# Side-chain edits to a minibinder against an archaeal KEOPS complex subunit

The site on this KEOPS complex subunit, from a Euryarchaeota archaeon, posed a mixed chemical problem. A binder had to satisfy the backbone of an exposed strand, cover a helical surface rich in alanine and leucine, and accommodate the charged residues, mostly acidic, around both.

Target sequence, possibly one domain of the subunit: MESHEAVLTWVGNPDELETLKSSIEIDDPNSFEIIIQDDRMEIHVRSTSLRSLRSTVDDILACLAAAESALEQMK

Starting minibinder, 81 residues: MILELKESFITPAGFLVINPFRSEVPATKESEELFYYLYVQAKERFFDYVEMFKNNNFKSEKDRRRYERAVKIVSKYLFGN

Backbone model:
């Protein structure tokens, strides 16, 4: 059985990282886990195909971009 | 076996993104191509999304809902509502 994983790492204000974590909502919620420790957020994405791994990472990045844009504009 | 790309960039809101991709899959031609693609595209795609959201120029209803949800969450964090 083939298994693929990507880890996305974001560093910043812990409260803002929690806000970014809350913003992530995608069609396959079981494909990723988020770990926040101090000022570091790690997003672990796992999939059985490279195509779906790429698609899932893309959706997560879109959620993060939306939250990041909102933070940048409203702070 | 782990593939790692050691690069970083800073987002407009001030987040530092470090080693945006790494993997615990075997190093093969396919996995290396995947992580090269993810690395190269992730930065560009992220900034393309930021521009879309900043300008409210949504490509889809899904993107619009994503931004509206994000605004609600960020507003609650910043202003308590």
């Amino acid at each position: 059985m083939e298994s693929h994983e990507a880890v996305l790492t974001w560093v910043g204000n812990p409260d803002e990282l929690e806000t970014l974590k809350s913003s992530i909502e995608i069609d396959d919620p079981n494909s990723f886990e988020i770990i926040i420790q101090d000022d570091r957020m790690e997003i672990h994405v796992r999939s059985t195909s490279l195509r779906s791994l790429r698609s899932t990472v893309d959706d997560i990045l879109a959620c993060l971009a939306a939250a990041e844009s909102a933070l940048e504009q409203m702070k | 076996m782990i593939l790692e790309l050691k690069e970083s960039f800073i987002t407009p809101a001030g987040f530092l993104v470090i080693n945006p991709f790494r993997s615990e899959v075997p190093a093969t031609k396919e996995s290396e191509e995947l992580f090269y693609y993810l690395y190269v595209q992730a930065k560009e795609r992220f900034f393309d999304y930021v521009e879309m959201f900043k300008n409210n120029n949504f490509k889809s209803e899904k993107d619009r809902r994503r931004y509206e949800r994000a605004v609600k969450i960020v507003s609650k964090y910043l202003f308590g509502n």

All structures and outcomes were computed rather than measured, with changes in binding inferred from each variant's predicted interface. In the starting model, the binder's second strand paired with the target strand bearing Thr9 and Val11, while both binder helices lay against the long target helix bearing Ala65 and Ala66. Each variant was made from, and compared with, the best design up to that point, called the working design.

## K54R

K54R brought no appreciable change in predicted binding from the working design. Binder Lys54, in the first helix, had only grazed target Gln73, whereas arginine formed a salt bridge with target Glu72. Packing on target Asp58 and Met74 was lost elsewhere, possibly offsetting the new ion pair. The edit was not kept.

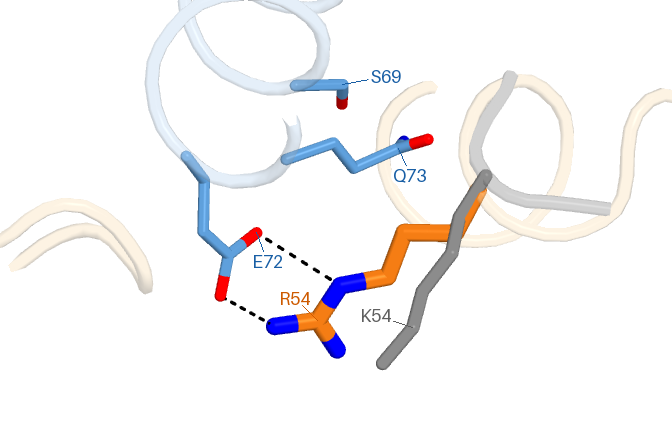
K54R beside target Ser69, Glu72 and Gln73, with the old side chain gray, the new one orange and target residues blue. Dashes in these pictures mark polar contacts in a single prediction; the text goes by what most predictions agree on, which may be fewer bonds.

## I18N + R66N + Y67F

Overall, I18N + R66N + Y67F moved predicted binding neither up nor down. On the binder's second strand, Asn18 kept the backbone hydrogen bond with target Thr9 but lost isoleucine's packing on target Val11. In the second helix, Asn66 gave up the salt bridge to target Asp59, and Phe67 still covered target Ala66 and Ala70. Binder Lys62 took over the bridge, which may have compensated. None of these edits was retained.

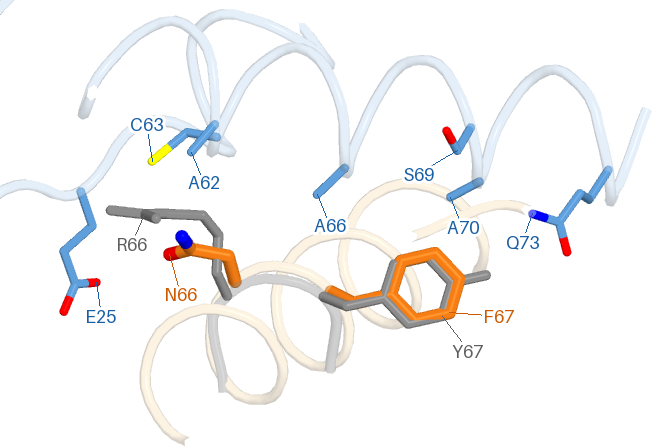
Y67F and R66N with target residues including Glu25, Ala62, Cys63, Ala66 and Ala70.

## T11G

The consequence of T11G was stronger predicted binding. Binder Thr11, in the first strand, had rested on target Trp10 and Glu68 and hydrogen-bonded to the latter; glycine made no persistent contact. The pose shifted, bringing binder Leu34 against target Arg54 and binder Tyr37 into a hydrogen bond with target Asp58. Removing a branched side chain may have let the binder settle differently. This variant became the working design.

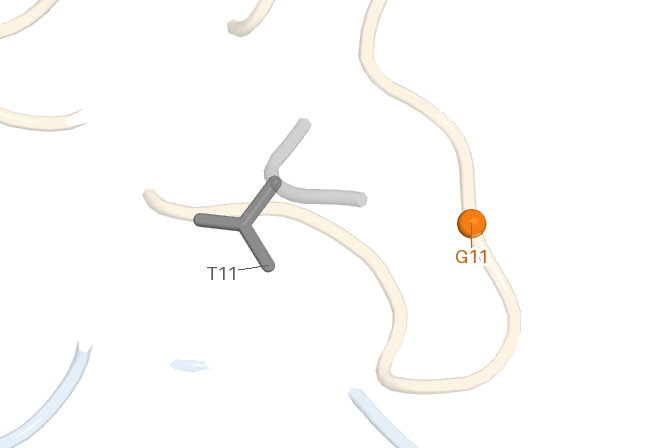
T11G, with the old binder superposed on the new pose and no target residue near enough to draw.

## F53W

F53W was a large predicted regression from the working design. Both rings, projecting from the binder's first helix, lay on target Ala65 and Ala66, but with tryptophan the nearby binder residues Val50 and Lys54 lost contacts with target Ser69. Alanines allow helices to approach closely, and the larger indole probably disturbed that fit. Phenylalanine was retained.

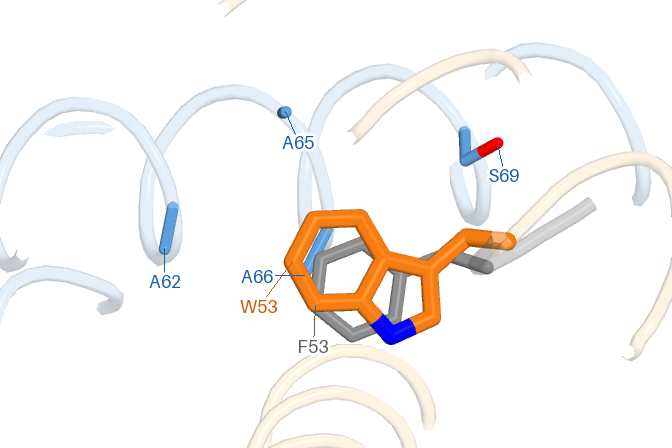
F53W beside target Ala62, Ala65, Ala66 and Ser69.

## Y37I

Y37I pushed predicted binding downward. Binder Tyr37, in the first helix, had touched target Arg54, Val57 and Asp58 and hydrogen-bonded to the aspartate. Isoleucine, shorter and without a hydroxyl, maintained none of these contacts, suggesting that this pose benefited from tyrosine's reach. The edit was discarded.

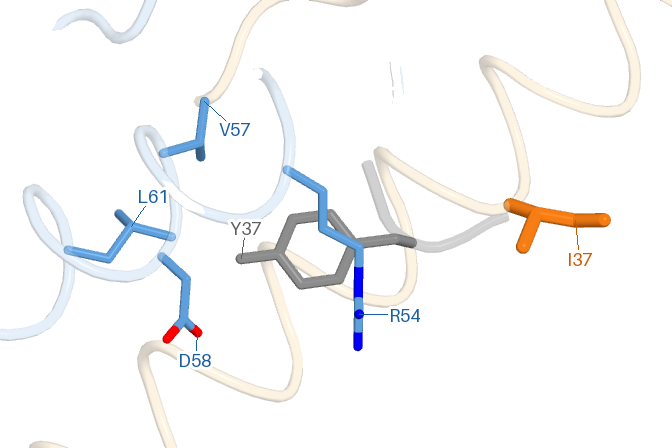
Y37I with target Arg54, Val57, Asp58 and Leu61.

## N19L

The result of N19L was essentially preserved binding in the model. Binder Asn19, on the second strand, had shared a backbone hydrogen bond with target Val7; leucine instead lay against target Leu8. The binder loop at Pro12 and Ala13 gained packing while the first helix lost some, an apparently even exchange. The working design stayed as it was.

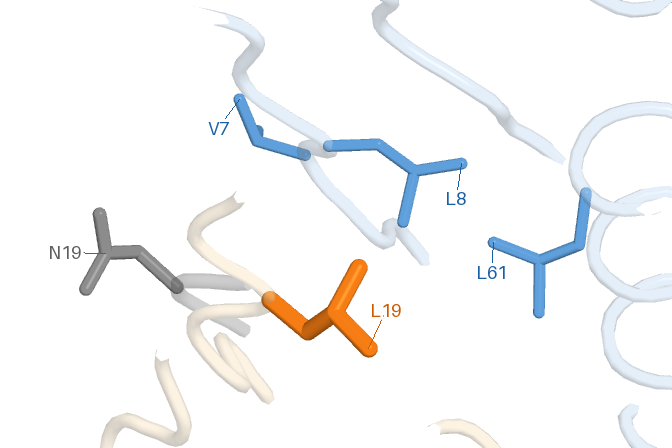
N19L with target Val7, Leu8 and Leu61, the old binder superposed on the new pose.

## V17N

V17N gave no clear predicted change from the working design. Binder Asn17 preserved valine's backbone hydrogen bond with target Thr9 and added packing against that residue. Strand pairing uses main-chain atoms, which may explain why a polar side chain was tolerated. The edit was not carried forward.

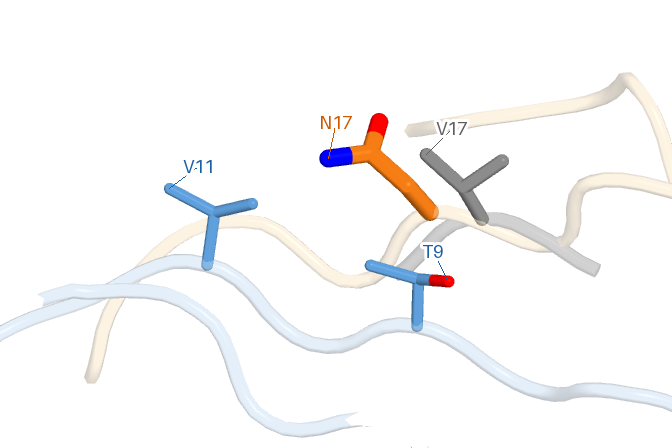
V17N beside target Thr9 and Val11.

## P20E + S23A + K54R

Together, P20E + S23A + K54R pushed predicted binding upward. Binder Pro20 had only brushed target Glu5 and Ala6, whereas Glu20 formed a backbone hydrogen bond with target Val7. Binder Ala23 met target His4, where serine had lacked a stable partner. Binder Arg54 kept the salt bridge to target Glu72 that lysine had by then acquired, but lost lysine's other contacts.

The pose shifted again, and binder Tyr37 lost its hydrogen bond to target Asp58. Proline lacks an amide hydrogen, so replacing it plausibly improved strand pairing, although the gain could not be assigned to any single edit. All three entered the working design.

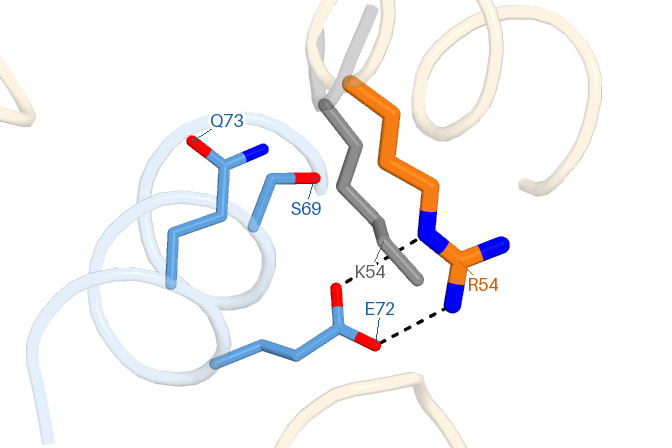
K54R with target Ser69, Glu72 and Gln73.

## Y67F

The predicted consequence of Y67F alone was preserved binding. In the binder's second helix, phenylalanine lost tyrosine's hydrogen bond to target Gln73, remained on target Ala66 and Ala70, and also touched target Ser69. The hydroxyl therefore appeared dispensable. The edit was not adopted.

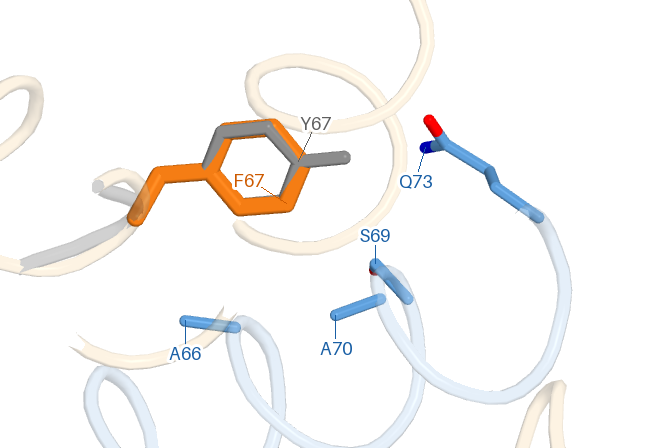
Y67F beside target Ala66, Ser69, Ala70 and Gln73.

## Y39A

Y39A was predicted to bind about as well as the working design. Binder Tyr39, in the first helix, had lain against target Leu50, Leu53 and Arg54 and hydrogen-bonded to the backbone there. Alanine made no lasting contact, and the contacts did not explain why this loss was tolerated. Tyrosine stayed in place.

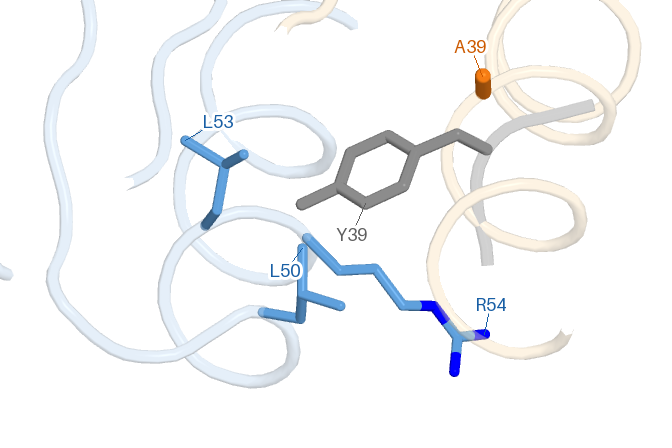
Y39A with target Leu50, Leu53 and Arg54.

## R45H

R45H drove predicted binding sharply downward. Binder Arg45, in the first helix, had formed a salt bridge with target Asp58 despite the nearby positive charge of target Arg54. The variant could not be placed reliably on the target, so its contacts were unknown. Histidine, shorter and mostly uncharged at neutral pH, probably could not sustain the bridge. The edit was rejected.

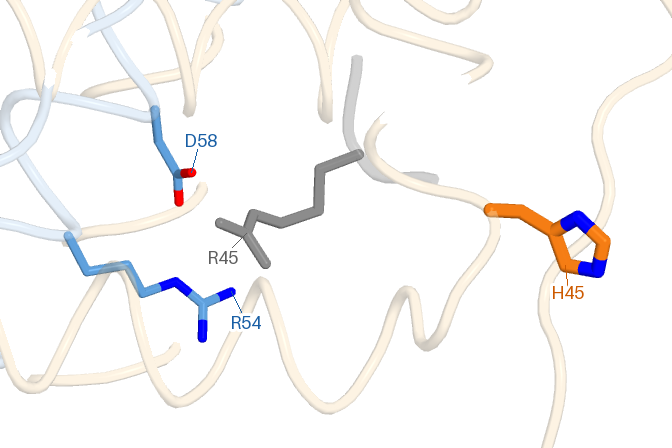
R45H superposed on the earlier design's pose, with target Arg54 and Asp58.

## Y77K

The outcome of Y77K was largely unchanged predicted binding. Binder Tyr77, late in the second helix, had contacted target Asp15, Glu16, Thr19 and Leu71. Lysine kept the hydrogen bond to the backbone of target Asp15 and the packing on target Thr19. Its charge may have suited this acidic neighborhood enough to offset the missing ring. The edit was not kept.

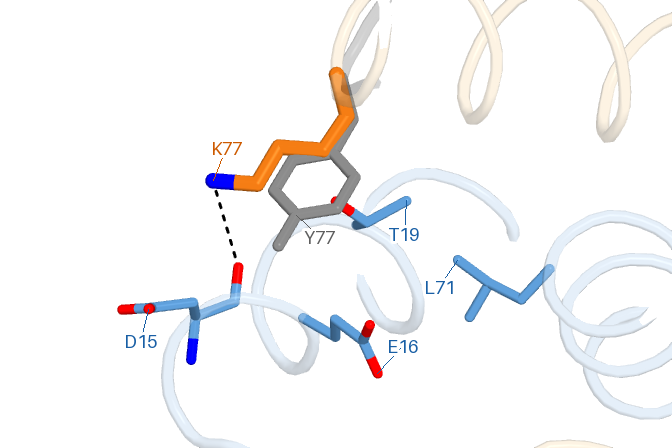
Y77K beside target Asp15, Glu16, Thr19 and Leu71.

## F15I + V17L + A70Y

F15I + V17L + A70Y marked a severe predicted regression from the working design. Binder Phe15 had nestled between strand and helices, among target residues including Trp10, Leu17 and Leu20. Binder Val17 had touched target Trp10, and binder Ala70 had faced target Ala66. No dependable pose emerged for the variant. Loss of the phenyl ring and crowding by the new tyrosine were both plausible causes, but neither was isolated. All three edits were dropped.

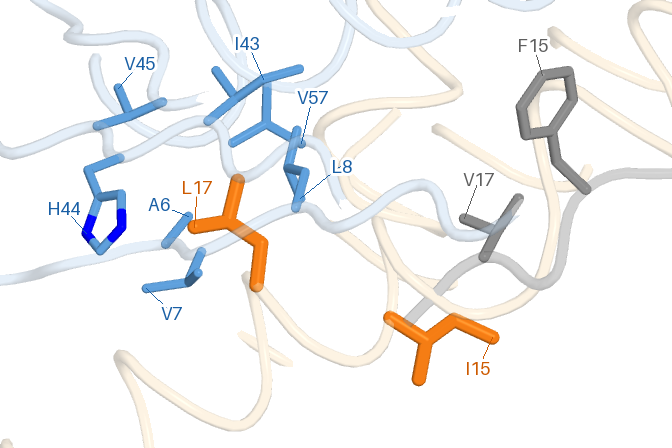
F15I and V17L superposed on the earlier design's pose, with target residues including Ala6, Val7, Leu8, Ile43 and Val57.

## L16V

In essence, L16V left predicted binding where it was. Valine, like leucine at this position on the binder's second strand, made a backbone hydrogen bond with target Val11. Being nonpolar and well suited to strands, it probably preserved the local structure. The working design kept leucine.

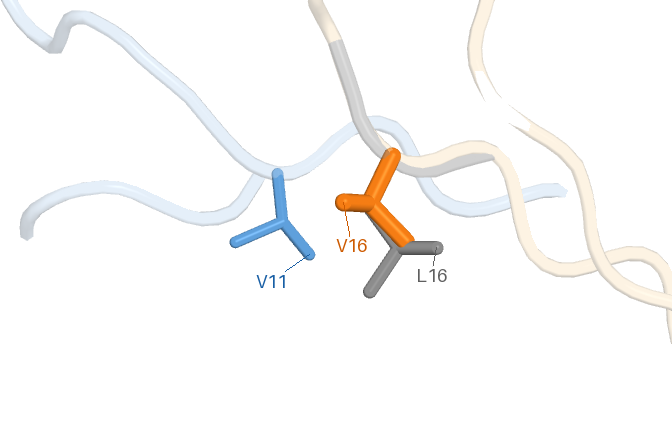
L16V beside target Val11.

## F15T + V25R + R69V

The consequence of F15T + V25R + R69V was greatly weakened predicted binding. Binder Thr15 made a backbone hydrogen bond with target Val11 but none of phenylalanine's extensive packing. Farther along the strand, binder Arg25 exchanged valine's contact with target Leu50 for a salt bridge with target Glu2. In the second helix, binder Val69 touched target Ile26, losing arginine's bridge to target Glu25 and hydrogen bonds to the backbone of target Ser22 and Ser23.

A second steep decline involving binder Phe15 suggested that its ring mattered, although accompanying edits again prevented attribution. The variant was discarded.

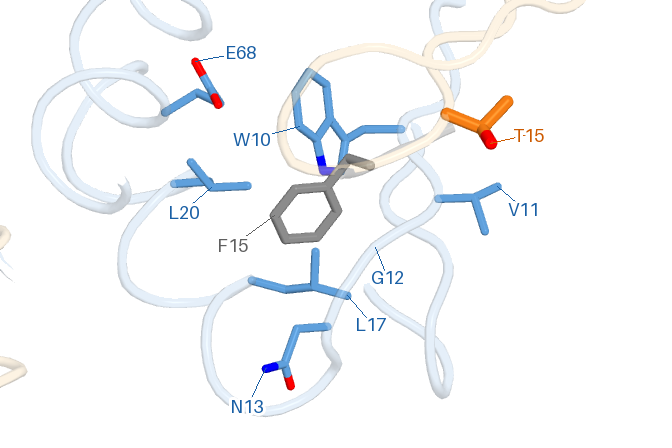
F15T with target residues including Trp10, Val11, Leu17, Leu20 and Glu68.

## V50R

V50R was a predicted step back from the working design. Binder Val50, in the first helix, had sat on target Ala65; arginine instead formed salt bridges with target Glu68 and Glu72, and binder Ala13 lost contact with target Leu71. Charged groups are costly to remove from water, so the ion pairs may not have repaid the lost nonpolar packing. Valine was retained.

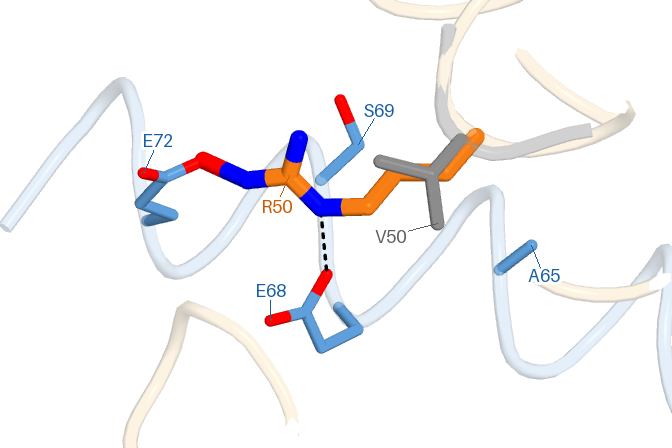
V50R beside target Ala65, Glu68, Ser69 and Glu72.

## L16K

L16K sent predicted binding steeply downward. Binder Leu16 had paired through its backbone with target Val11, but the lysine variant yielded no trustworthy arrangement of the complex. Because valine had been tolerated, the position seemed to favor nonpolar character, perhaps to stabilize the pairing strand. The backbone contact alone did not explain the loss. The edit was rejected.

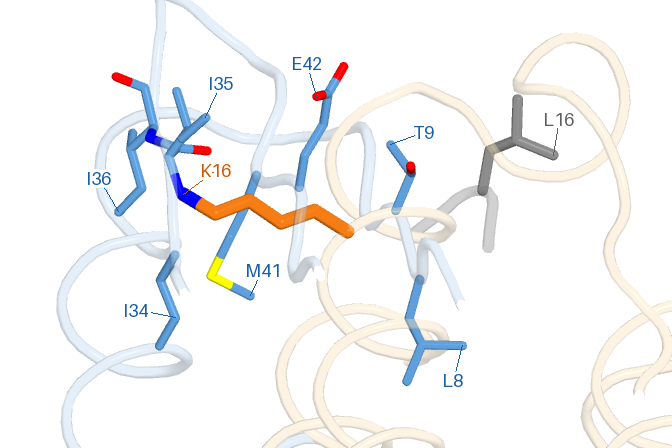
L16K superposed on the earlier design's pose, with target residues including Leu8, Thr9, Ile34, Ile36 and Met41.

## N19L on the later working design

The result of N19L in this background was strengthened predicted binding. Both asparagine and leucine at this binder position lay against target Leu8, a nonpolar partner presumably better matched by leucine. Binder Arg45 lost packing on target Asp58 but kept its salt bridge.

When first tried, the edit had been neutral and had cost a backbone hydrogen bond to target Val7. Binder Glu20 now supplied a bond to that residue, which may have removed the trade-off. The edit was carried forward.

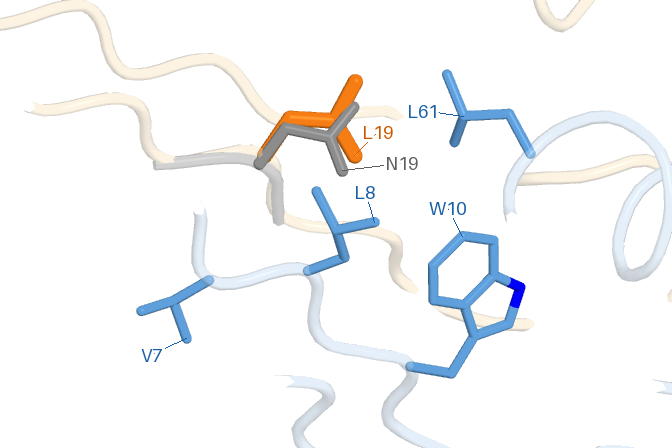
N19L with target Val7, Leu8, Trp10 and Leu61.

## T11G + N19L + P20E + S23A + K54R

The best design overall carried these five edits. Its interface was modelled with confidence, and its predicted binding was far better than that of the starting design.

Final sequence: MILELKESFIGPAGFLVILEFRAEVPATKESEELFYYLYVQAKERFFDYVEMFRNNNFKSEKDRRRYERAVKIVSKYLFGN

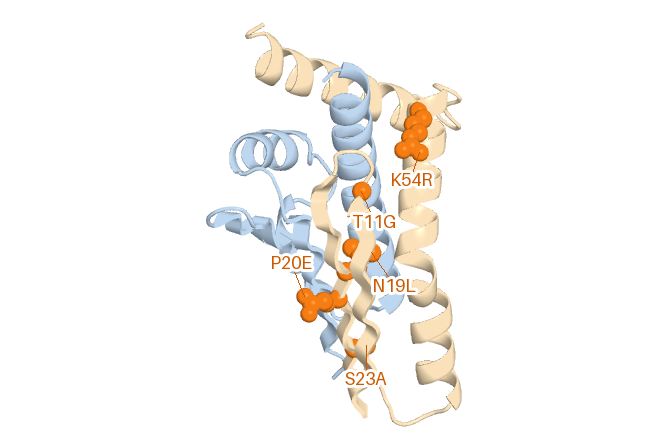
The whole final complex, with the target pale blue, the binder pale orange and side chains differing from the start as orange spheres.

## What the predictions favored

The predictions favored a long binder strand paired with the target from Ser3 to Val11, through the backbone of binder positions 16, 18, 20, 22 and 24. The preferred binder had glycine at 11, a nonpolar residue at 16, and leucine at 19 once Pro20 had been replaced. Binder Phe15 appeared to anchor this strand beside target Trp10, although it was never edited alone.

Against the long target helix, the predictions favored closely fitted nonpolar side chains, namely binder Val50 and Phe53 over the alanine patch, together with binder Arg45 bridging to target Asp58. Binder Tyr37 mattered in an intermediate pose, while binder positions 39, 67 and 77 tolerated the replacements tried.

The edits to avoid were a positive charge at binder position 16 or 50, a larger ring at 53, and a shorter, largely neutral residue at 45. New salt bridges did not by themselves improve predicted binding, and an edit that was neutral in one pose could be worth revisiting once its neighbors had changed.